The starting design is an antibody Fv that sits with its light chain against an acidic stretch of the target and its heavy chain on the neighbouring surface. The target is a Gfo/Idh/MocA-like oxidoreductase N-terminal domain-containing protein from Alphaproteobacteria, possibly just one domain of it. All structures and effects on binding described here come from computation, not experiment.

Target: MNSKTIWVGVIGAGGNTRARHIPGLQVLPGVEIVAVANRTPRSGKRVADEFAIPHLADDWRAIIDDDGIDAVCIGTPGRICTPR

Starting design: VH: QVQLQQSDAELVKPGASVKISCKASGYTFISKFMHWVKQKPEQGLEWIGYINTYDGDTKYNEKFKGKATLTADKSSSTAYMQLNSLTSEDSAVYFCKMSGPDYWGQGTTLTVSS VL: DIVMTQSQKFMSTSLGNRVSVTCKASQNIRKYLAWFQQKPGQSPKTLIYSASVRASGVPDRFTGSGSGTDFTLTINNVQSEDLAEYFCQQYRTRSWTFGGGTKLEIK

Here is the predicted structure of the unmutated complex.
Amino acid sequence: MNSKTIWVGVIGAGGNTRARHIPGLQVLPGVEIVAVANRTPRSGKRVADEFAIPHLADDWRAIIDDDGIDAVCIGTPGRICTPR
Amino acid sequence: QVQLQQSDAELVKPGASVKISCKASGYTFISKFMHWVKQKPEQGLEWIGYINTYDGDTKYNEKFKGKATLTADKSSSTAYMQLNSLTSEDSAVYFCKMSGPDYWGQGTTLTVSS
Amino acid sequence: DIVMTQSQKFMSTSLGNRVSVTCKASQNIRKYLAWFQQKPGQSPKTLIYSASVRASGVPDRFTGSGSGTDFTLTINNVQSEDLAEYFCQQYRTRSWTFGGGTKLEIK
């Protein structure tokens, strides 16, 4: 098992998450953003397309329940990223 | 605009080595892993491996360990795949692809001919 | 490895018809499934990702459905430019695997 690369799911990728947090995560070694879920499918797709995120999840539950995702970042004021 | 430009077709003899390049533009090179895929005529697609373009970490399909070596040059935004000890089974079109719902390179045809 | 199976290697249809291409995964991949179109001499083009999300610029006559192990690409109102090979790919894991492909032909 390669423990150097972790899969990250992003929930609620709004303005600050798009402008600061996603770009910041994408340059970290050993981090790949693999999924995003927003409140609406349209806004989630916009983020997935903008940052070439490979998976648009149906909702936040699909990210939380995915045991292949190693960490979850929740896009709110004060961004929270937690290991699973 | 995202673009993956691969090196030109190669015609080589058995036993040689070849290095195929994939130059990326239109996005932040280190933000996406680069994958490589093999396609033989009238056969399916096979995943070769990926490279983390930021730190050089790699993972290979077991079938291609020892055959393929993936590297990346951050300063030129270029990923490379070297194929060693070539045989006719290595004749194929090789694609680079960045992770995500996005672009494939145009393909590099490798012909290994005795 | 997760085996992706496209049981039909060839499908024939007429212009304007609807055709469905199927793909089965050997284990649950949730919705981590993409569909690609490839024309002779060209690189693959992404049609669908996340099982049902159309990539940008893809006509809405292409739709994807399914989750878990059974997936379908449906092409409505088939046009002449849709004559191509279609294949699925799982990306549930970092070790990608592809279906064997389905070639679409016109009678």

Residues are numbered sequentially along each chain, not by an antibody scheme, and binder residues are marked heavy or light. Light Tyr32, Ser50 and Tyr91 gather around target His55. Beside them, light Lys31 forms a salt bridge with target Asp58, and light Arg92 with target Asp66 and Asp67. The heavy chain mostly contributes packing. This design is the first reference, the best so far, from which each variant is made and against which it is judged.

What do heavy Asp55Pro, light Tyr49Ile and light Arg94Tyr do together?

Result: Predicted binding is weaker. Isoleucine cannot make the hydrogen bond from light Tyr49 to target Asp49, and light Arg94 had bonded to the backbone of target Thr5. Heavy Asp55 had no steady contact. The variant cannot be placed reliably, so its new contacts are unknown.

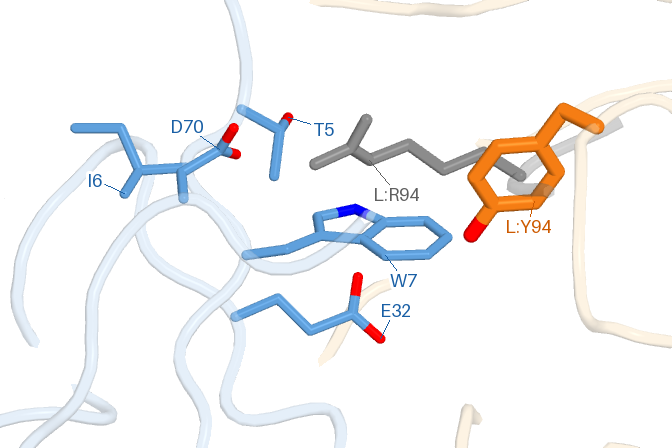
Light Arg94Tyr near target Thr5, Trp7 and Glu32, with the old side chain gray, the new one orange and target residues blue. Each close-up shows one of several predicted models, with close polar atoms joined by dashes; a bond that most other predictions lack is treated as absent in the text.

What happens with light Tyr49Phe, Ser56Arg, Arg92Asn and Arg94Tyr?

Result: A predicted loss. In the reference, light Tyr49 and Ser56 both hydrogen-bond to target Asp49. Phenylalanine lacks the hydroxyl, and asparagine at light 92 lacks the charge for salt bridges. With the new pose uncertain, lost pairing with the target's acids is only a plausible cause.

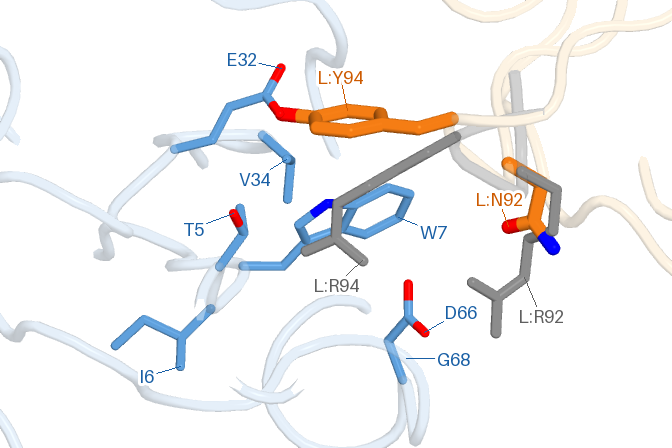
Light Arg94Tyr and Arg92Asn laid onto the reference pose, near target Thr5, Trp7 and Asp66.

How do heavy Lys32Ile, heavy Ser99Asn and light Tyr32Asn fare?

Result: Predicted binding is much weaker. Heavy Lys32 had bonded to the backbone of target Phe51 and Ala52, which an isoleucine side chain cannot do. Light Tyr32 had rested on target His55 and bonded to target Asp66, a span probably too long for asparagine. No dependable pose confirms this.

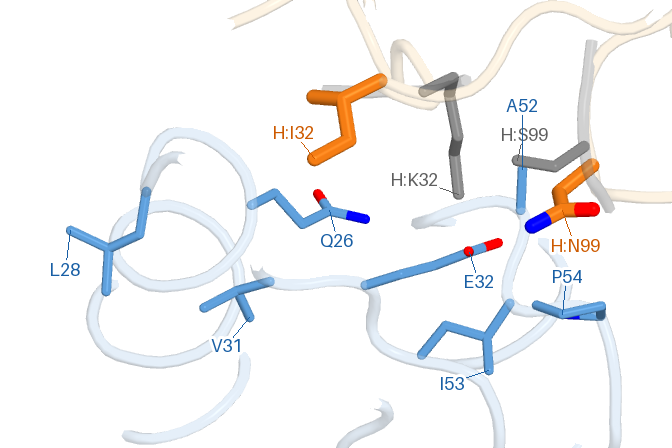
Heavy Lys32Ile and Ser99Asn laid onto the reference pose, near target Glu32, Ala52 and Pro54.

What follows from heavy Tyr50Phe with light Ser50Tyr, Tyr91Met and Arg94His?

Result: A large predicted loss, with no settled pose. The small light Ser50 had bonded to target His55 and the backbone of target Leu56, where a ring may not fit. Methionine also lacks the hydroxyl that light Tyr91 offers to target His55 and the backbone of target Pro54.

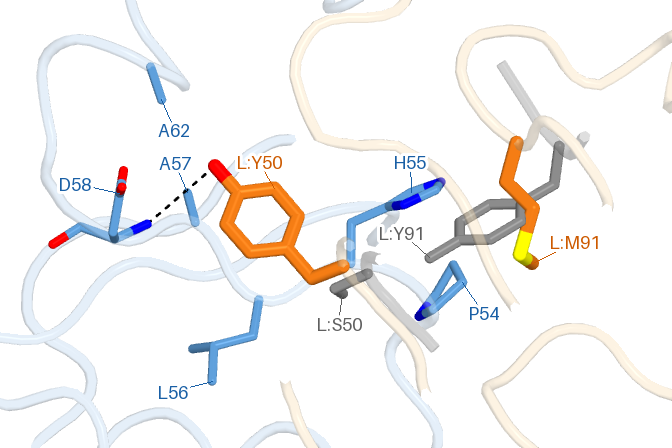
Light Ser50Tyr and Tyr91Met beside target Pro54, His55 and Leu56.

What about light Tyr49Phe, Val53Asn and Tyr91Leu?

Result: Binding is predicted to be far weaker. Both tyrosines give up their hydrogen-bonding hydroxyls, while a polar amide replaces the valine that lay against target Lys45 and Leu56. Any of these could matter, and the new arrangement is unresolved.

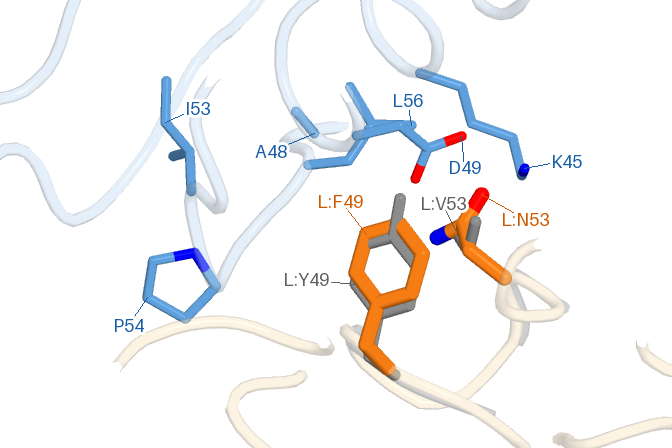
Light Tyr49Phe and Val53Asn beside target Lys45, Asp49 and Leu56.

How does the design respond to heavy Ile30Arg, Lys32Ser and Ser99Pro with light Tyr32Ala?

Result: The predicted loss is large. Heavy Ile30 had packed against target Val27 and is now charged, while shortening heavy Lys32 and light Tyr32 probably removes their hydrogen bonds. Proline may also reshape heavy CDR3, though there is no trustworthy pose to check.

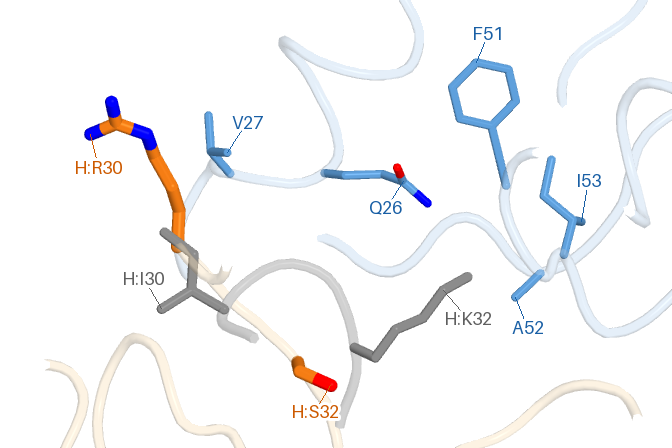
Heavy Lys32Ser and Ile30Arg laid onto the reference pose, near target Val27, Phe51 and Ala52.

What comes of heavy Asp57Gln and Gly100Ile with light Ser50Asn and Tyr91Trp?

Result: Much weaker predicted binding. The two heavy residues had only grazed the target, whereas both light residues had bonded to target His55. Larger side chains may crowd that site, but the variant's placement is uncertain.

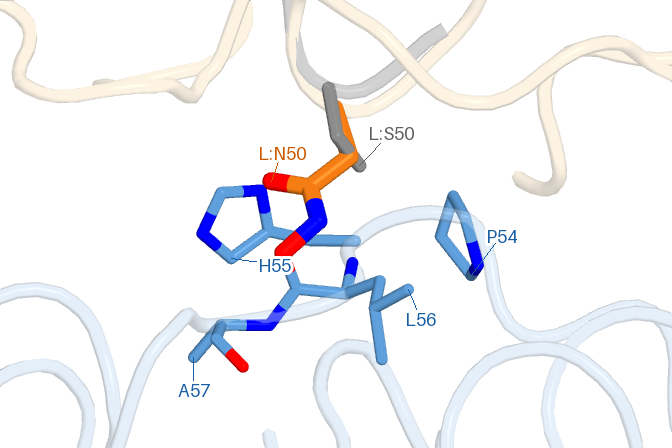
Light Ser50Asn beside target Pro54, His55 and Leu56.

And heavy Asp57Gln with light Tyr91Trp and Arg94Asp?

Result: Again a large predicted loss without a reliable pose. Tryptophan keeps light 91 aromatic but drops its hydroxyl. Aspartate replaces an arginine that lay along target Thr5 and Trp7, and may be repelled by nearby target Glu32.

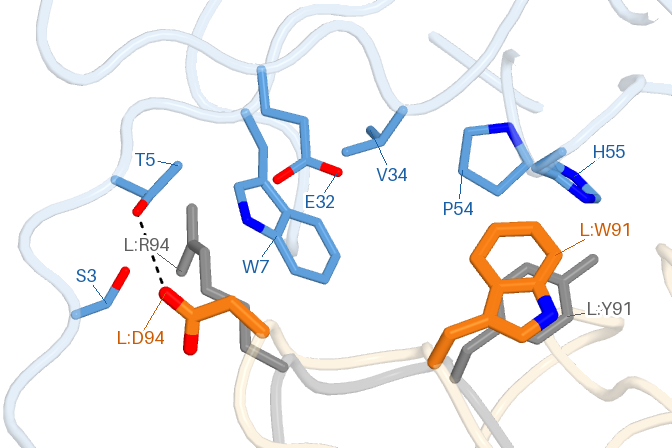
Light Tyr91Trp and Arg94Asp near target Trp7, Glu32 and His55.

What is the effect of heavy Phe33Ser, Asn52Tyr and Asp102Tyr with light Ser50Lys?

Result: Predicted binding falls sharply. Heavy Phe33 loses the ring that covered target Thr5 and Glu32, and lysine may be too long for the place of light Ser50 by target His55. The other two positions had little or no contact. The new contacts cannot be assigned.

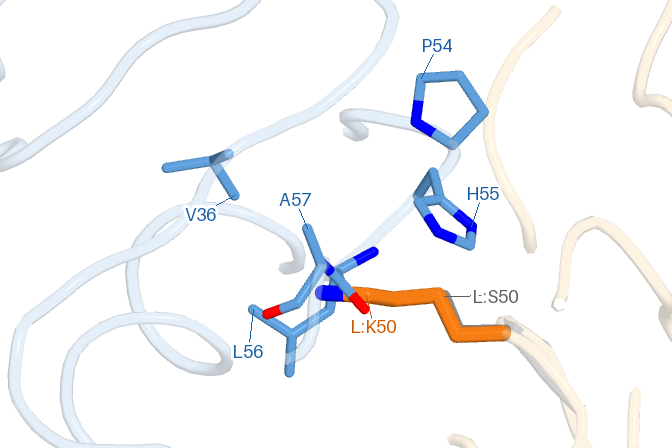
Light Ser50Lys laid onto the reference pose, beside target His55 and Leu56.

What do heavy Ser31Ala, heavy Pro101Gln and light Ser56Thr bring?

Result: A predicted gain, and this variant becomes the reference. Heavy Pro101 had simply packed against target Ala52. Glutamine, whose amide both donates and accepts hydrogen bonds, reaches target Asp49 and the backbone of target Ala48 and Ile53. That may explain the gain, although the mutation is not tested alone. Light Thr56 keeps the bond to target Asp49, while heavy Ala31 only brushes target Gln26, where serine had packed.

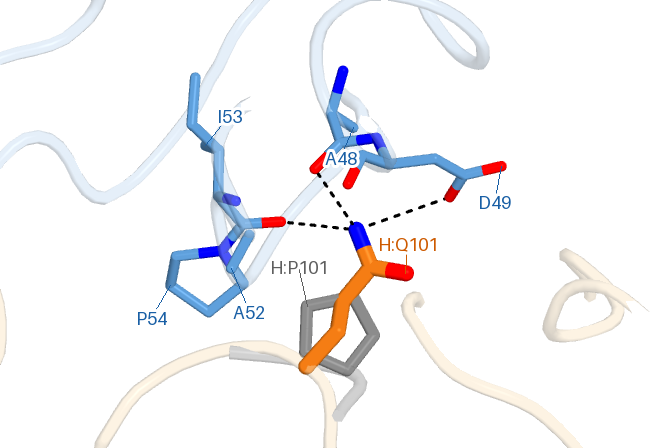
Heavy Pro101Gln among target Ala48, Asp49, Ala52 and Ile53.

How does heavy Phe33Trp fare alongside light Arg30Lys, Tyr32Ser and Arg92Val?

Result: Predicted binding is far weaker. All three light residues had engaged target Asp66, through salt bridges or a hydrogen bond, and valine and the short serine seem poor substitutes. Without a firm pose, the fit of the larger heavy Trp33 against target Thr5 is unknown.

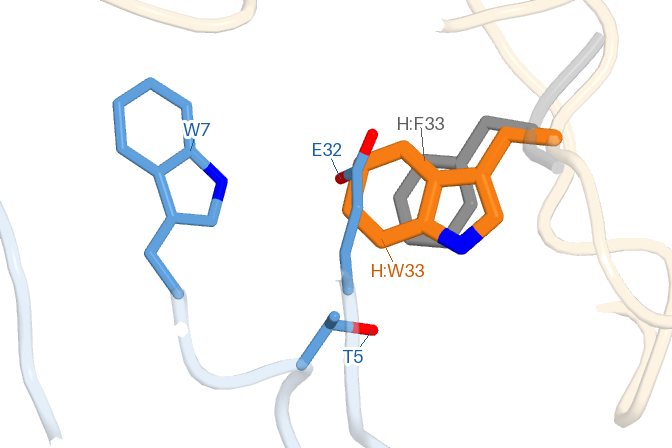
Heavy Phe33Trp laid onto the reference pose, near target Thr5, Trp7 and Glu32.

What happens with light Lys31Arg, Tyr32Leu and Arg94Lys?

Result: A large predicted loss. Light Lys31 and Arg94 had paired with target Asp58 and Glu32 respectively, and their replacements keep the charge but alter its reach. Leucine cannot hydrogen-bond to target Asp66 as light Tyr32 did. Either kind of change could contribute, and the pose is undetermined.

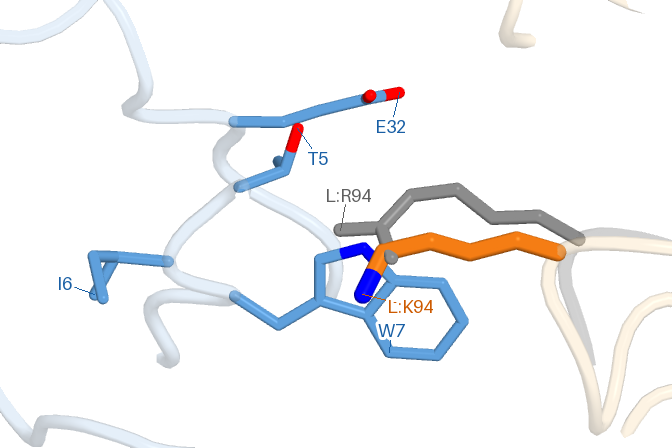
Light Arg94Lys near target Thr5, Trp7 and Glu32.

What about heavy Ala31Ser, Thr53Ile and Asp57Glu?

Result: Predicted binding is stronger, and all three pass into the new reference. The longer heavy Glu57 just reaches target Ser3 and Thr5, where aspartate made no steady contact. Heavy Ile53 and the restored Ser31 have no lasting partners, and heavy Gln101 loses its bond to target Asp49. These contacts do not explain the gain.

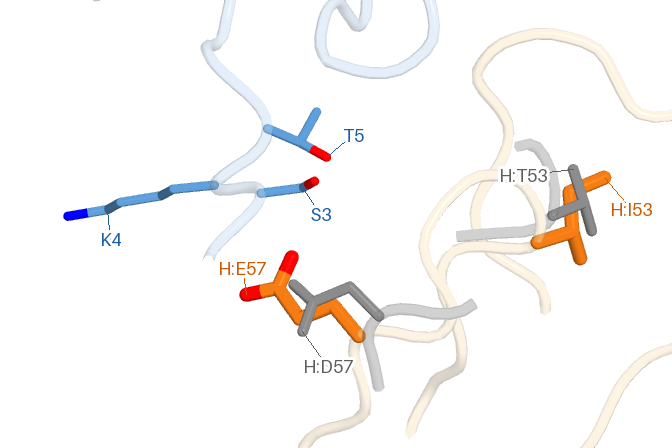
Heavy Asp57Glu and Thr53Ile with target Ser3, Lys4 and Thr5.

What follows from heavy Ser31Ala, heavy Ser99Arg and light Tyr32Asn?

Result: A steep predicted loss. Heavy Arg99 gains a salt bridge with target Glu32, which serine had hardly reached, and heavy 31 stays out of contact. Light Asn32 bonds to target His55 but gives up the tyrosine's packing and its bond to target Asp66. Heavy Gln101 also releases the backbone of target Ile53. The new salt bridge apparently cannot repay these losses.

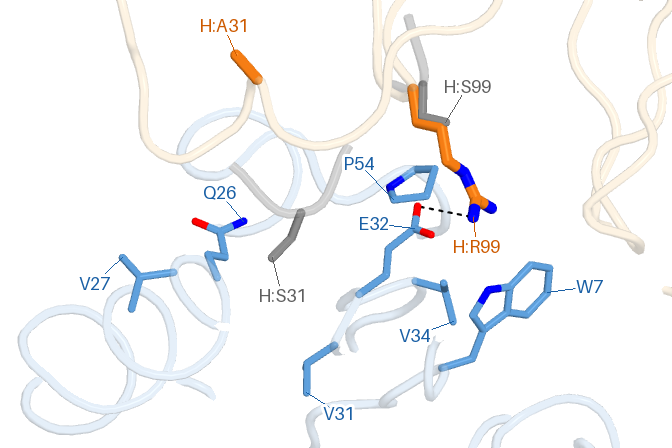
Heavy Ser99Arg and Ser31Ala with target Gln26, Glu32 and Pro54.

How do heavy Tyr54Gly, Asp55Asn and Ser99Gln combine with light Thr56Ser?

Result: Binding is predicted to be stronger, making this the reference. Heavy Asn55 gains a hydrogen bond to target Thr5, heavy Gly54 gives up most of the packing on target Pro29, and heavy Gln99 makes only glancing contacts. Light Ser56 loses the threonine's bonds to target Lys45 and Asp49.

Elsewhere, heavy Ser31 and Lys32 now bond to target Glu32, the lysine adding a salt bridge, while light Arg30, Tyr91 and Arg94 shed some contact. Removing the bulky ring and a negative charge may let the heavy loops settle differently, but no single mutation can be credited.

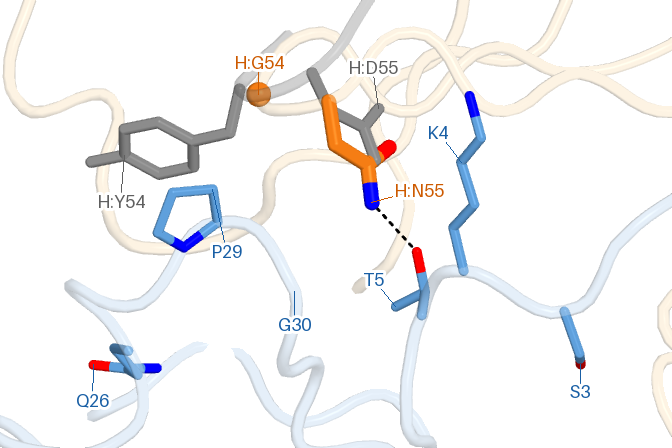
Heavy Asp55Asn and Tyr54Gly near target Thr5 and Pro29.

What is the effect of heavy Lys59Leu with light Tyr32Asn and Arg94His?

Result: Much weaker predicted binding. Heavy Lys59 had no steady partner, but light Arg94 had packed against target Trp7 and paired with target Asp70. The shorter, mostly neutral histidine is unlikely to keep that salt bridge, and the ring against target His55 is gone too. No reliable pose emerges.

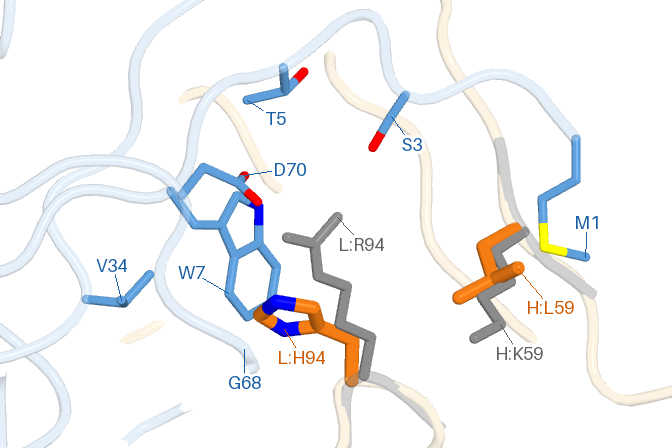
Light Arg94His and heavy Lys59Leu laid onto the reference pose, near target Trp7, Gly68 and Asp70.

What do heavy Glu57His, light Lys31Asn and light Tyr49Lys do?

Result: They give a large predicted loss. Heavy Glu57 had packed against target Ser3 and Lys4 and bonded to target Thr5, whereas histidine only skims this segment. Light Asn31 trades a salt bridge with target Asp58 for hydrogen bonds. Light Lys49 gains a salt bridge with target Asp49 but loses packing on target Ala48. Heavy Phe29, Lys32 and Phe33 lose contacts as well, suggesting a wider loosening.

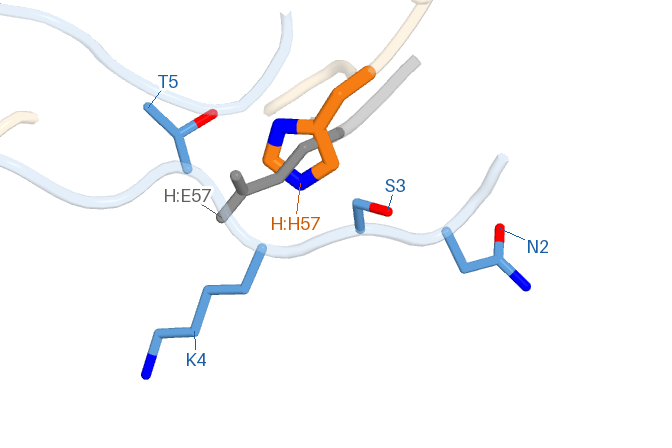
Heavy Glu57His beside target Ser3, Lys4 and Thr5.

How do heavy Glu57Asp, heavy Gln101Leu and light Tyr91Asp fare?

Result: Predicted binding is far weaker. Heavy Asp57 still bonds along target Ser3 to Thr5, so the other mutations seem likelier causes. Heavy Leu101 has no amide for the backbone of target Ala48 and Ile53. Light Asp91 holds target His55 but loses the backbone of target Pro54, and light Ser50 loses its own bond to target His55.

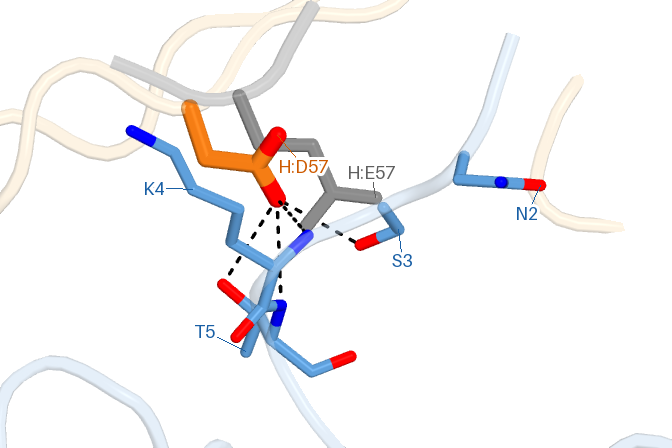
Heavy Glu57Asp beside target Ser3, Lys4 and Thr5.

The best design overall carries heavy Thr53Ile, Tyr54Gly, Asp55Asn, Asp57Glu, Ser99Gln and Pro101Gln, with the light chain back at its starting sequence. Its predicted binding is much stronger than that of the starting design, and its interface is modelled with confidence.

Final design: VH: QVQLQQSDAELVKPGASVKISCKASGYTFISKFMHWVKQKPEQGLEWIGYINIGNGETKYNEKFKGKATLTADKSSSTAYMQLNSLTSEDSAVYFCKMQGQDYWGQGTTLTVSS VL: DIVMTQSQKFMSTSLGNRVSVTCKASQNIRKYLAWFQQKPGQSPKTLIYSASVRASGVPDRFTGSGSGTDFTLTINNVQSEDLAEYFCQQYRTRSWTFGGGTKLEIK

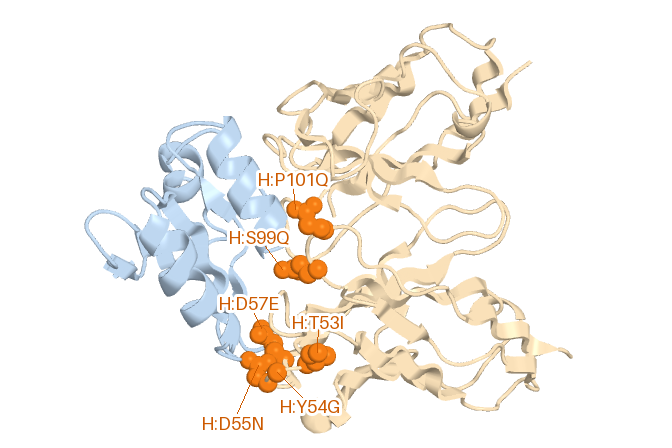
The final complex, with the target pale blue, the binder pale orange and side chains that differ from the start as orange spheres.

The predictions favor a light chain that surrounds target His55 with tyrosines at 32 and 91 and a small serine at 50. Every variant altering one of these shows a large predicted loss, though always alongside other mutations. They also favor positive side chains facing the target's acids: light Lys31 at target Asp58, light Arg92 at target Asp66 and Asp67, and light Arg94 at target Asp70. Light Tyr49 adds both packing and a hydrogen bond, and light Val53 supplies nonpolar contact with target Leu56.

The heavy chain appears to offer more room for change. The favored combination has glutamine at heavy 101 reaching the target backbone, heavy Asn55 and Glu57 bonding to target Thr5, heavy Ser31 and Lys32 engaging target Glu32, and the ring of heavy Phe33 against target Trp7. The predictions argue against adding bulk at light 50, removing hydrogen-bonding groups that already have partners, and accepting a new salt bridge at the cost of established packing and backbone bonds.